Designing a minibinder against a bacterial four-helix bundle protein

A tyrosine stands out at this site, lying in a loop near the start of the target chain, beside a stretch of helical surface. The target is a bacterial four-helix bundle protein, and the binder is a 65-residue minibinder with two helices. All structures and outcomes here come from model predictions, not from experiments.

Target sequence: MPVYKNFEDLPVWKISKDLAVEIYQVTKGEKFRKDYALVDQIRRAAISVSSNIAEGFERGSKKEFIQFLYIAKGSLGEVRSQLQVCFELGYINKEKLNTLLSQAYDLSNQLGAFISSIKKRIKI

Starting binder: DNEIIEEILEIMEKAMEIIRKRIRKLEDKIEKNGDDAKDELKKLKKIQKKLYKIYYFPQVYLIDQ

Computed backbone of the complex, before any changes:
């Protein structure tokens, strides 16, 4: 059976890394130029998603992995909240907001399915 | 063996992409037209959640050795 040898092999990590990159690209937009505080917060939240998935993987127990995966889901909640603020401030349009929200919700659902799968493994 | 599991996962990833694209189209349609496709959207999101459950169930065994 194949073994995930590295966190880079995890689908949820790959998706989270791509989302973080997209958040960086979006926040380079001219309308974000002087809002250092919001840009810093949303970028940190986006990076924290992939960072917590990676850290949970590198820890030696499934129980710790679940904890870090929940933290990653929490960081996605921060990203979603901050995207709404970006839209209300006029930094992104509705179409960009909906695209990014859809990606964040989709990743959160996949993390939930992954956590559920790990929890079932522990009970066995 | 591993090739069969990887092939099945690849097929499931394609199915997940199709469902995700359909959900986005319905979300856009509802926002632009006020279309009452909310029931279809709920149904697709429920299917998507079940598909993710199936997709991720075997993957925990890939990290367990």
């Amino acid at each position: 059976m194949p073994v995930y040898k590295n966190f880079e092999d995890l689908p949820v990590w790959k998706i989270s890394k791509d989302l973080a990159v997209e958040i960086y690209q979006v926040t380079k937009g001219e309308k974000f130029r002087k809002d250092y505080a919001l840009v810093d917060q949303i970028r940190r939240a986006a990076i924290s998603v992939s960072s917590n998935i990676a850290e949970g993987f590198e820890r030696g127990s499934k129980k710790e992995f679940i904890q870090f995966l929940y933290i990653a889901k929490g960081s996605l909640g921060e990203v979603r909240s901050q995207l709404q603020v970006c839209f209300e401030l006029g930094y992104i349009n509705k179409e960009k907001l909906n695209t990014l929200l859809s990606q964040a919700y989709d990743l959160s659902n996949q993390l939930g399915a992954f956590i559920s799968s790990i929890k079932k493994r522990i009970k066995i | 063996d591993n090739e069969i599991i990887e092939e099945i996962l690849e097929i499931m990833e394609k199915a997940m992409e199709i469902i995700r694209k359909r959900i986005r189209k319905l979300e856009d349609k509802i926002e632009k037209n006020g279309d009452d496709a909310k029931d279809e959207l709920k149904k697709l999101k429920k299917i998507q959640k079940k598909l993710y459950k199936i997709y991720y169930f075997p993957q925990v065994y890939l990290i367990d050795q």

Changes are always in the binder. Each variant is built from and compared with the reference, the best design so far, which is initially the starting binder.

1. Does Ile5Val/Tyr56Phe/Phe57Tyr show enhanced predicted affinity over the reference? Result: No, greatly diminished. In the reference, Ile5 in helix 1 touches target Met1, and Phe57 in helix 2 grazes target Ser117. Tyr56 lies against target Val12, Ala113 and Phe114 and hydrogen-bonds to Gln110. Losing its hydroxyl may matter, but the variant has no reliable pose, and no single change can be blamed.

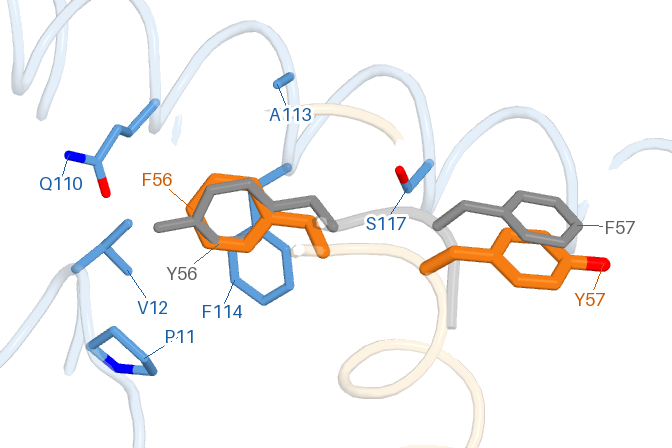
Tyr56Phe/Phe57Tyr near target Gln110, Phe114 and Ser117, with old side chains gray, new ones orange and target residues blue. These views use one predicted model apiece and draw its polar contacts as dashes; the description keeps to bonds found in a majority of the models.

2. True or false: Arg20Gln changes predicted binding very little. Result: True. This helix 1 position trades a salt bridge with target Asp106 for simple contact with it and a hydrogen bond to Ser102. The charge pair appears replaceable. The reference stays.

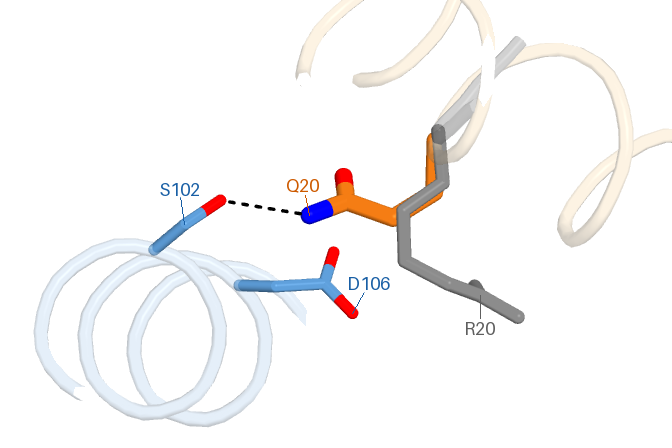
Arg20Gln with target Ser102 and Asp106.

3. Does Ile63Met confer improved predicted recognition of the target? Result: Yes, recognition improves. Near the end of helix 2, isoleucine touches target Tyr4 and Phe65. Methionine keeps Tyr4 and reaches Leu10 and Phe114 in place of Phe65. Its flexible, unbranched chain probably fits better among these hydrophobic residues. This variant becomes the reference.

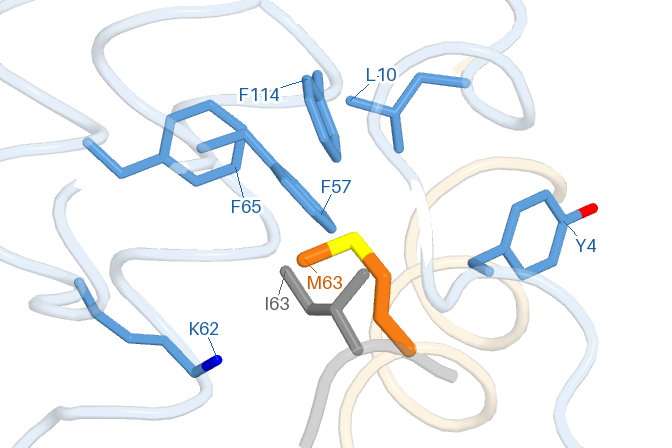
Ile63Met with target Tyr4, Leu10, Phe65 and Phe114.

4. Is Glu10Lys/Lys21Ala/Tyr61Glu expected to show enhanced affinity? Result: No, diminished. Positions 10 and 21 in helix 1 make no lasting target contact before or after. In helix 2, Tyr61 only brushes target Arg121, whereas Glu61 forms a salt bridge with it. Binder Glu6 and Glu27 lose contacts elsewhere, and the combination is dropped.

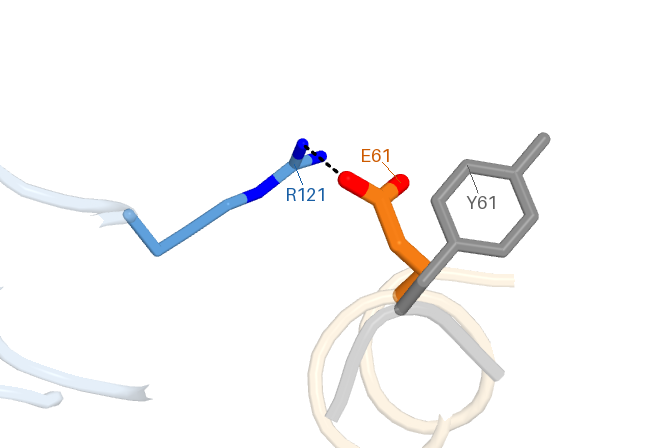
Tyr61Glu with target Arg121.

5. True or false: Tyr52Phe/Tyr56Lys/Asp64Pro leaves predicted binding nearly unchanged. Result: False; it deteriorates sharply. No dependable pose emerges. The helix 2 changes remove the hydroxyl of Tyr52, a residue hydrogen-bonded to target Asp106 and Gln110, put a charge where Tyr56 covers hydrophobic surface, and eliminate Asp64's salt bridges to target Lys62 and Arg121. Proline may also disturb the helix. Any of these could contribute.

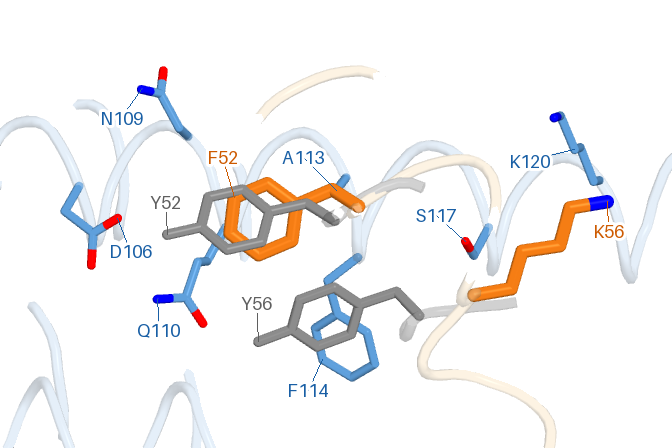
Tyr52Phe/Tyr56Lys laid onto the earlier design's pose, near target Asp106, Gln110 and Phe114.

6. Does Tyr61Glu alone improve modelled recognition? Result: No, recognition worsens greatly. The salt bridge to target Arg121 forms again, but binder Tyr52 loses its hydrogen bond to target Gln110, and Glu6 and Glu27 again lose contacts. Since Tyr61 hardly meets the target, its value may be indirect, perhaps in supporting the binder's shape.

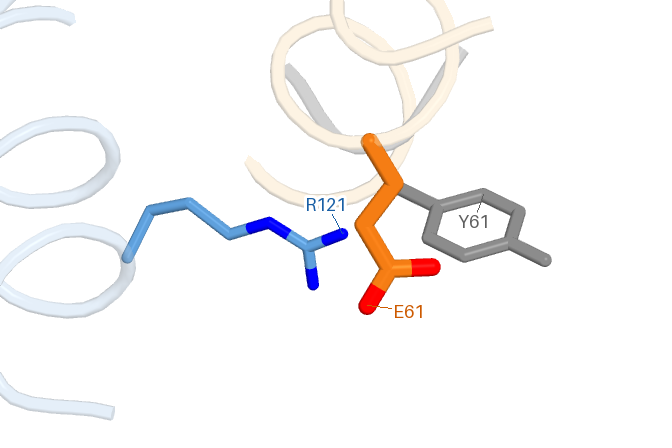
Tyr61Glu beside target Arg121.

7. Does Glu6Arg/Leu9Val/Glu31Leu enhance predicted affinity? Result: No, it falls steeply. All three sit in helix 1. Position 6 shifts from target Val3 to Met1, and position 9 loses its faint touch on Tyr4. Leu31 still rests against target Lys94 but cannot keep glutamate's salt bridge. That loss is a plausible cause, though it is not tested alone.

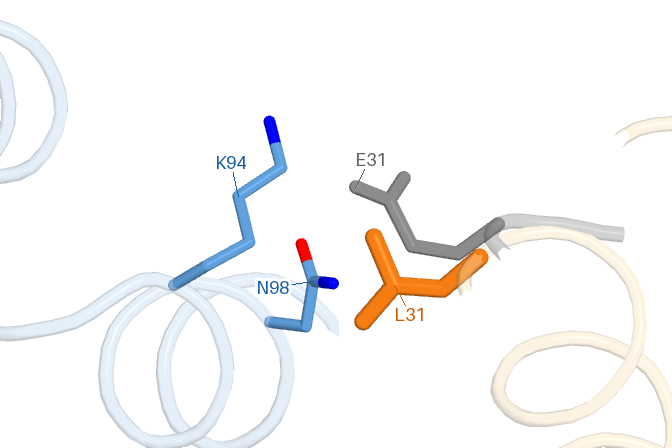
Glu31Leu with target Lys94 and Asn98.

8. True or false: Tyr52Gln has little effect on computed binding. Result: False; binding deteriorates. Glutamine keeps the hydrogen bond to target Asp106 and still touches Gln110, but loses the hydrogen bond to Gln110 and the packing against Asn109. Binder Tyr56 also slips off target Val12. This polar patch seems to suit a broad ring as well as a hydrogen-bonding tip.

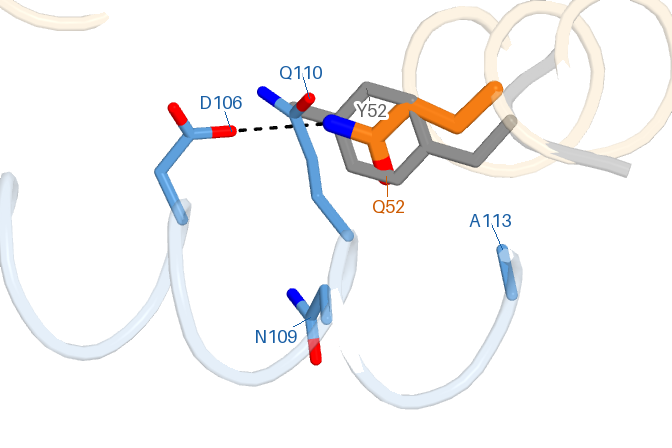
Tyr52Gln with target Asp106, Asn109 and Gln110.

9. Does Ile30Glu/Lys46Glu/Gln59Leu confer better predicted recognition? Result: Yes, recognition improves. Position 30 in helix 1 and position 46 in helix 2 have no persistent target contact in either form. Gln59 in helix 2 touches target Tyr4, while Leu59 meets both Tyr4 and Pro11. A nonpolar side chain plausibly suits those two rings, although the glutamates may also contribute. All three changes enter the new reference.

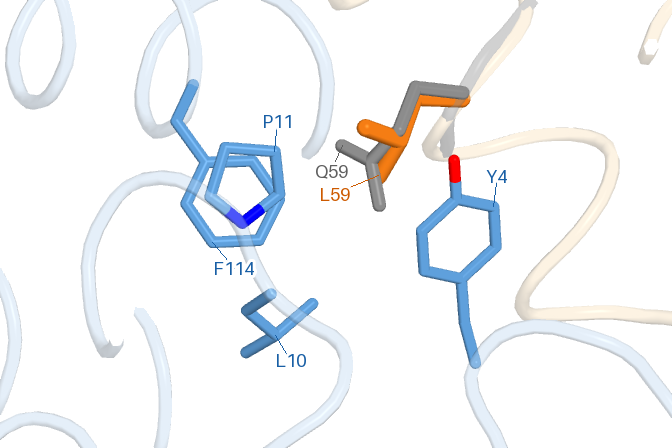
Gln59Leu with target Tyr4, Leu10, Pro11 and Phe114.

10. Does Tyr52Gln/Tyr55Phe/Leu59Ala show higher predicted affinity than this reference? Result: No, much lower. Along helix 2, Gln52 again gives up target Asn109 and the hydrogen bond to Gln110. Phe55 keeps tyrosine's contact with target Pro11 and adds Tyr4, but the small Ala59 loses Pro11. Reduced packing at positions 52 and 59 may together explain the decline.

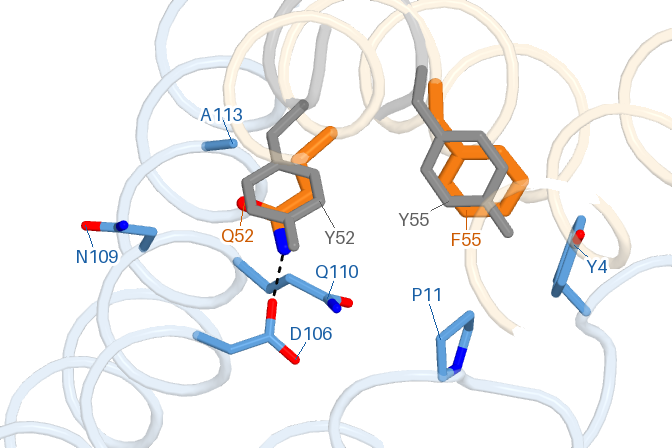
Tyr52Gln/Tyr55Phe with target Tyr4, Pro11, Asp106 and Gln110.

11. True or false: Glu6Ile makes little difference to modelled binding. Result: True. Both side chains lie against target Val3, so making this early helix 1 contact hydrophobic brings no evident benefit. Glu6 is retained.

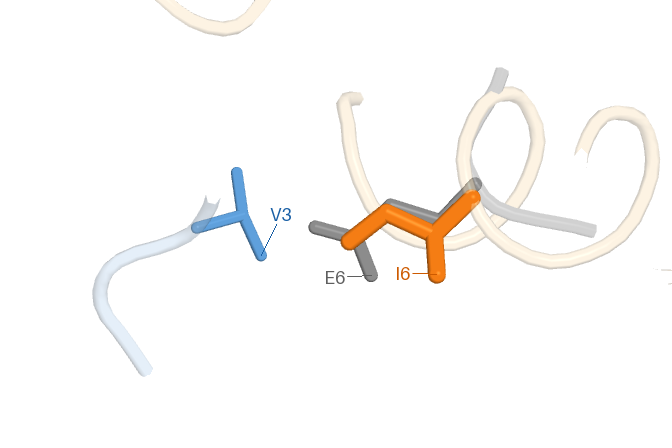
Glu6Ile with target Val3.

12. Is Asn33Ser/Asp39Lys/Lys45Arg predicted to improve recognition? Result: No; recognition is essentially unaffected. Position 33 in helix 1 and positions 39 and 45 in helix 2 never settle against the target, which probably explains why even a charge reversal is tolerated. The reference stays.

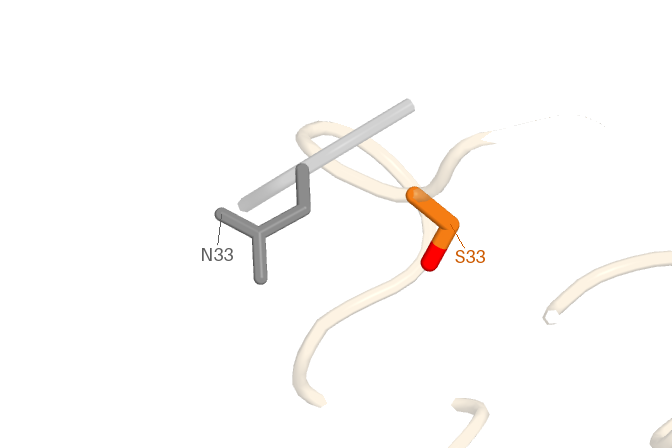
Asn33Ser, with the old binder laid onto the new pose and no target residue close enough to draw.

13. Does Tyr61Glu enhance expected affinity in the reference that now carries Leu59? Result: No, affinity is diminished. This time glutamate, like tyrosine, only grazes target Arg121. The contacts do not explain the loss, which appears with or without a salt bridge.

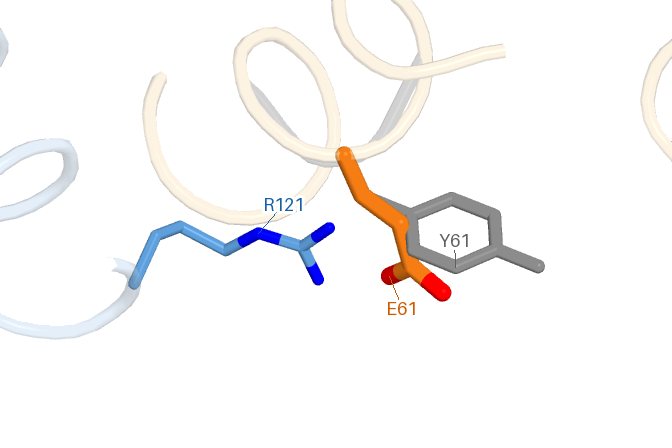
Tyr61Glu near target Arg121.

14. True or false: Leu62Ile scarcely alters predicted binding. Result: False; binding deteriorates. Both isomers meet target Tyr4 from the end of helix 2. Binder Glu6 loses target Val3, while Glu13 and Tyr55 gain hydrogen bonds to Tyr4, so the contacts give no clear explanation. Branching next to the backbone may suit this helical position less well.

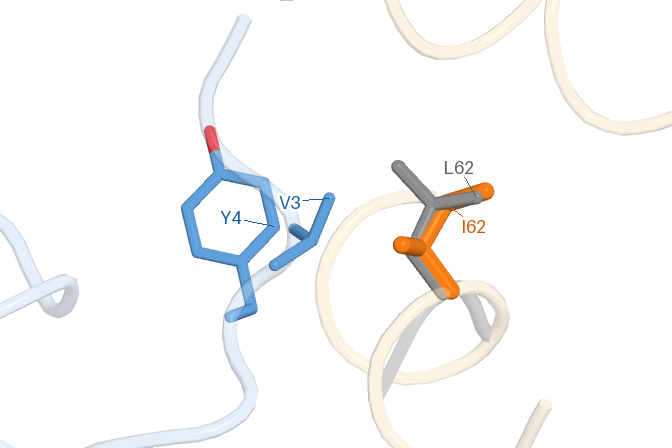
Leu62Ile with target Val3 and Tyr4.

15. Does Leu59Phe/Val60Arg/Leu62Met bring improved computed recognition? Result: No, it worsens markedly. In helix 2, Phe59 adds target Phe114 to its contacts, and Met62 adds target Leu10 and Phe57. However, Val60 nestles among target Phe114, Ser117, Ile118 and Arg121, and Arg60 keeps only Ser117. A long cation probably fits poorly in this partly hydrophobic spot beside another arginine, though the larger residues at 59 and 62 may share the blame.

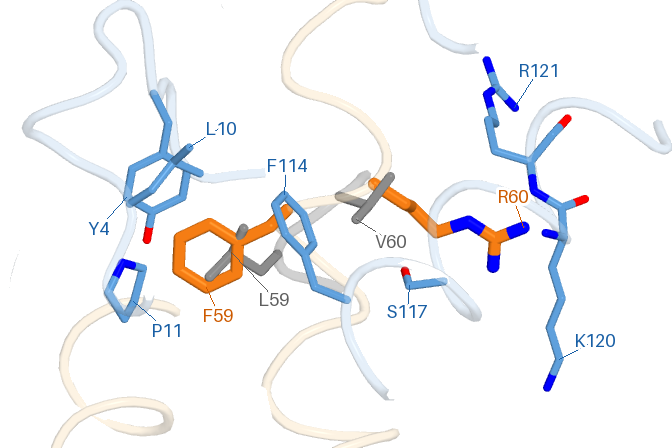
Leu59Phe/Val60Arg with target Tyr4, Pro11, Phe114, Ser117 and Arg121.

16. Does Glu31Phe/Leu62Val/Met63Leu show enhanced predicted affinity? Result: No, diminished. Phe31 in helix 1 keeps target Lys94 and adds Glu95. In helix 2, Val62 still touches target Tyr4, while Leu63 keeps Tyr4 and Phe114 but misses target Phe57, which methionine reaches in this reference. Binder Leu59 also loses target Pro11. Shorter side chains may loosen this cluster, but their effects are not separated.

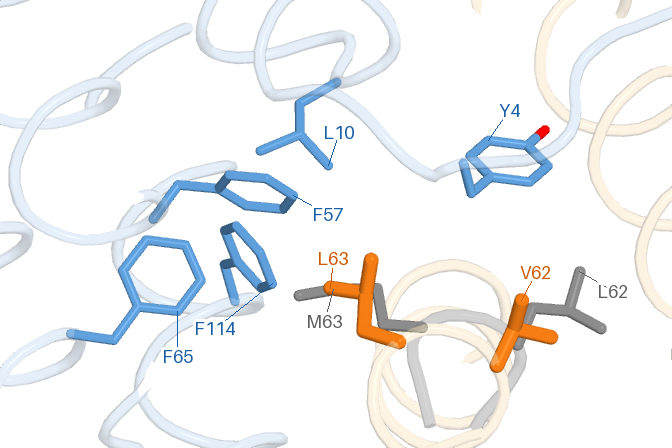
Leu62Val/Met63Leu with target Tyr4, Phe57 and Phe114.

17. True or false: Glu10Lys alone changes predicted binding very little. Result: True. Neither residue holds a target contact from this helix 1 position, which fits with the decline in variant 4 arising from its other changes. The reference stays.

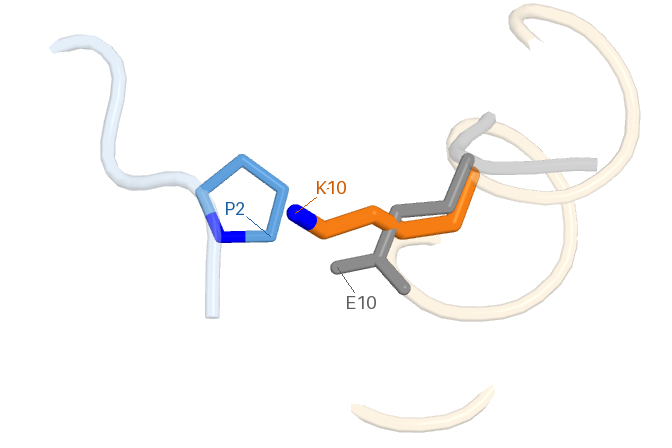
Glu10Lys near target Pro2.

The best design overall is variant 9, which carries Ile30Glu/Lys46Glu/Gln59Leu/Ile63Met. It is predicted to bind far better than the starting binder, with a confidently modelled interface.

Final binder: DNEIIEEILEIMEKAMEIIRKRIRKLEDKEEKNGDDAKDELKKLKEIQKKLYKIYYFPLVYLMDQ

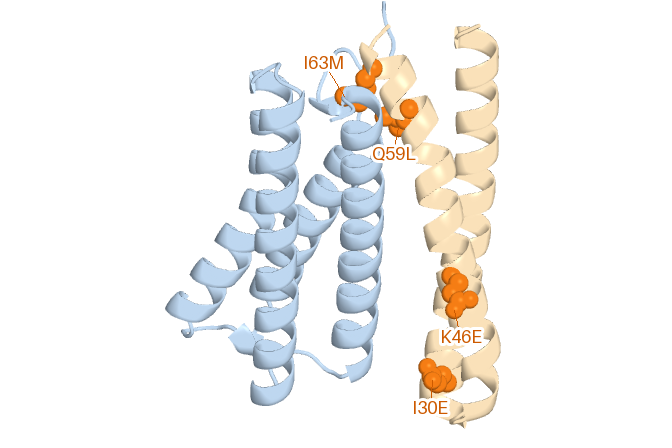
The whole final complex, with the target pale blue, the binder pale orange and side chains that differ from the start as orange spheres.

The predictions favor an interface carried mainly by binder helix 2. Around target Tyr4, Pro11, Phe57 and Phe114, they favor nonpolar side chains: flexible methionine at 63, leucine at 62 and probably leucine at 59. Compact Val60 appears to suit the surface by target Ile118. Tyrosine at 52 supplies both packing and hydrogen bonds to target Asp106 and Gln110. Tyr56 similarly spans hydrophobic surface and Gln110, and Asp64 pairs with target Lys62 and Arg121, though neither is changed alone.

The predictions argue against glutamine at 52, isoleucine at 62 and glutamate at 61, even when that glutamate gains a salt bridge. Less certainly, they discourage positive charges at 56 and 60 and hydrophobic replacements for Glu31. Positions 10, 20, 33, 39 and 45 tolerate the polar swaps tried, and position 6 accepts isoleucine. Overall, the models favor a close fit over simply adding contacts.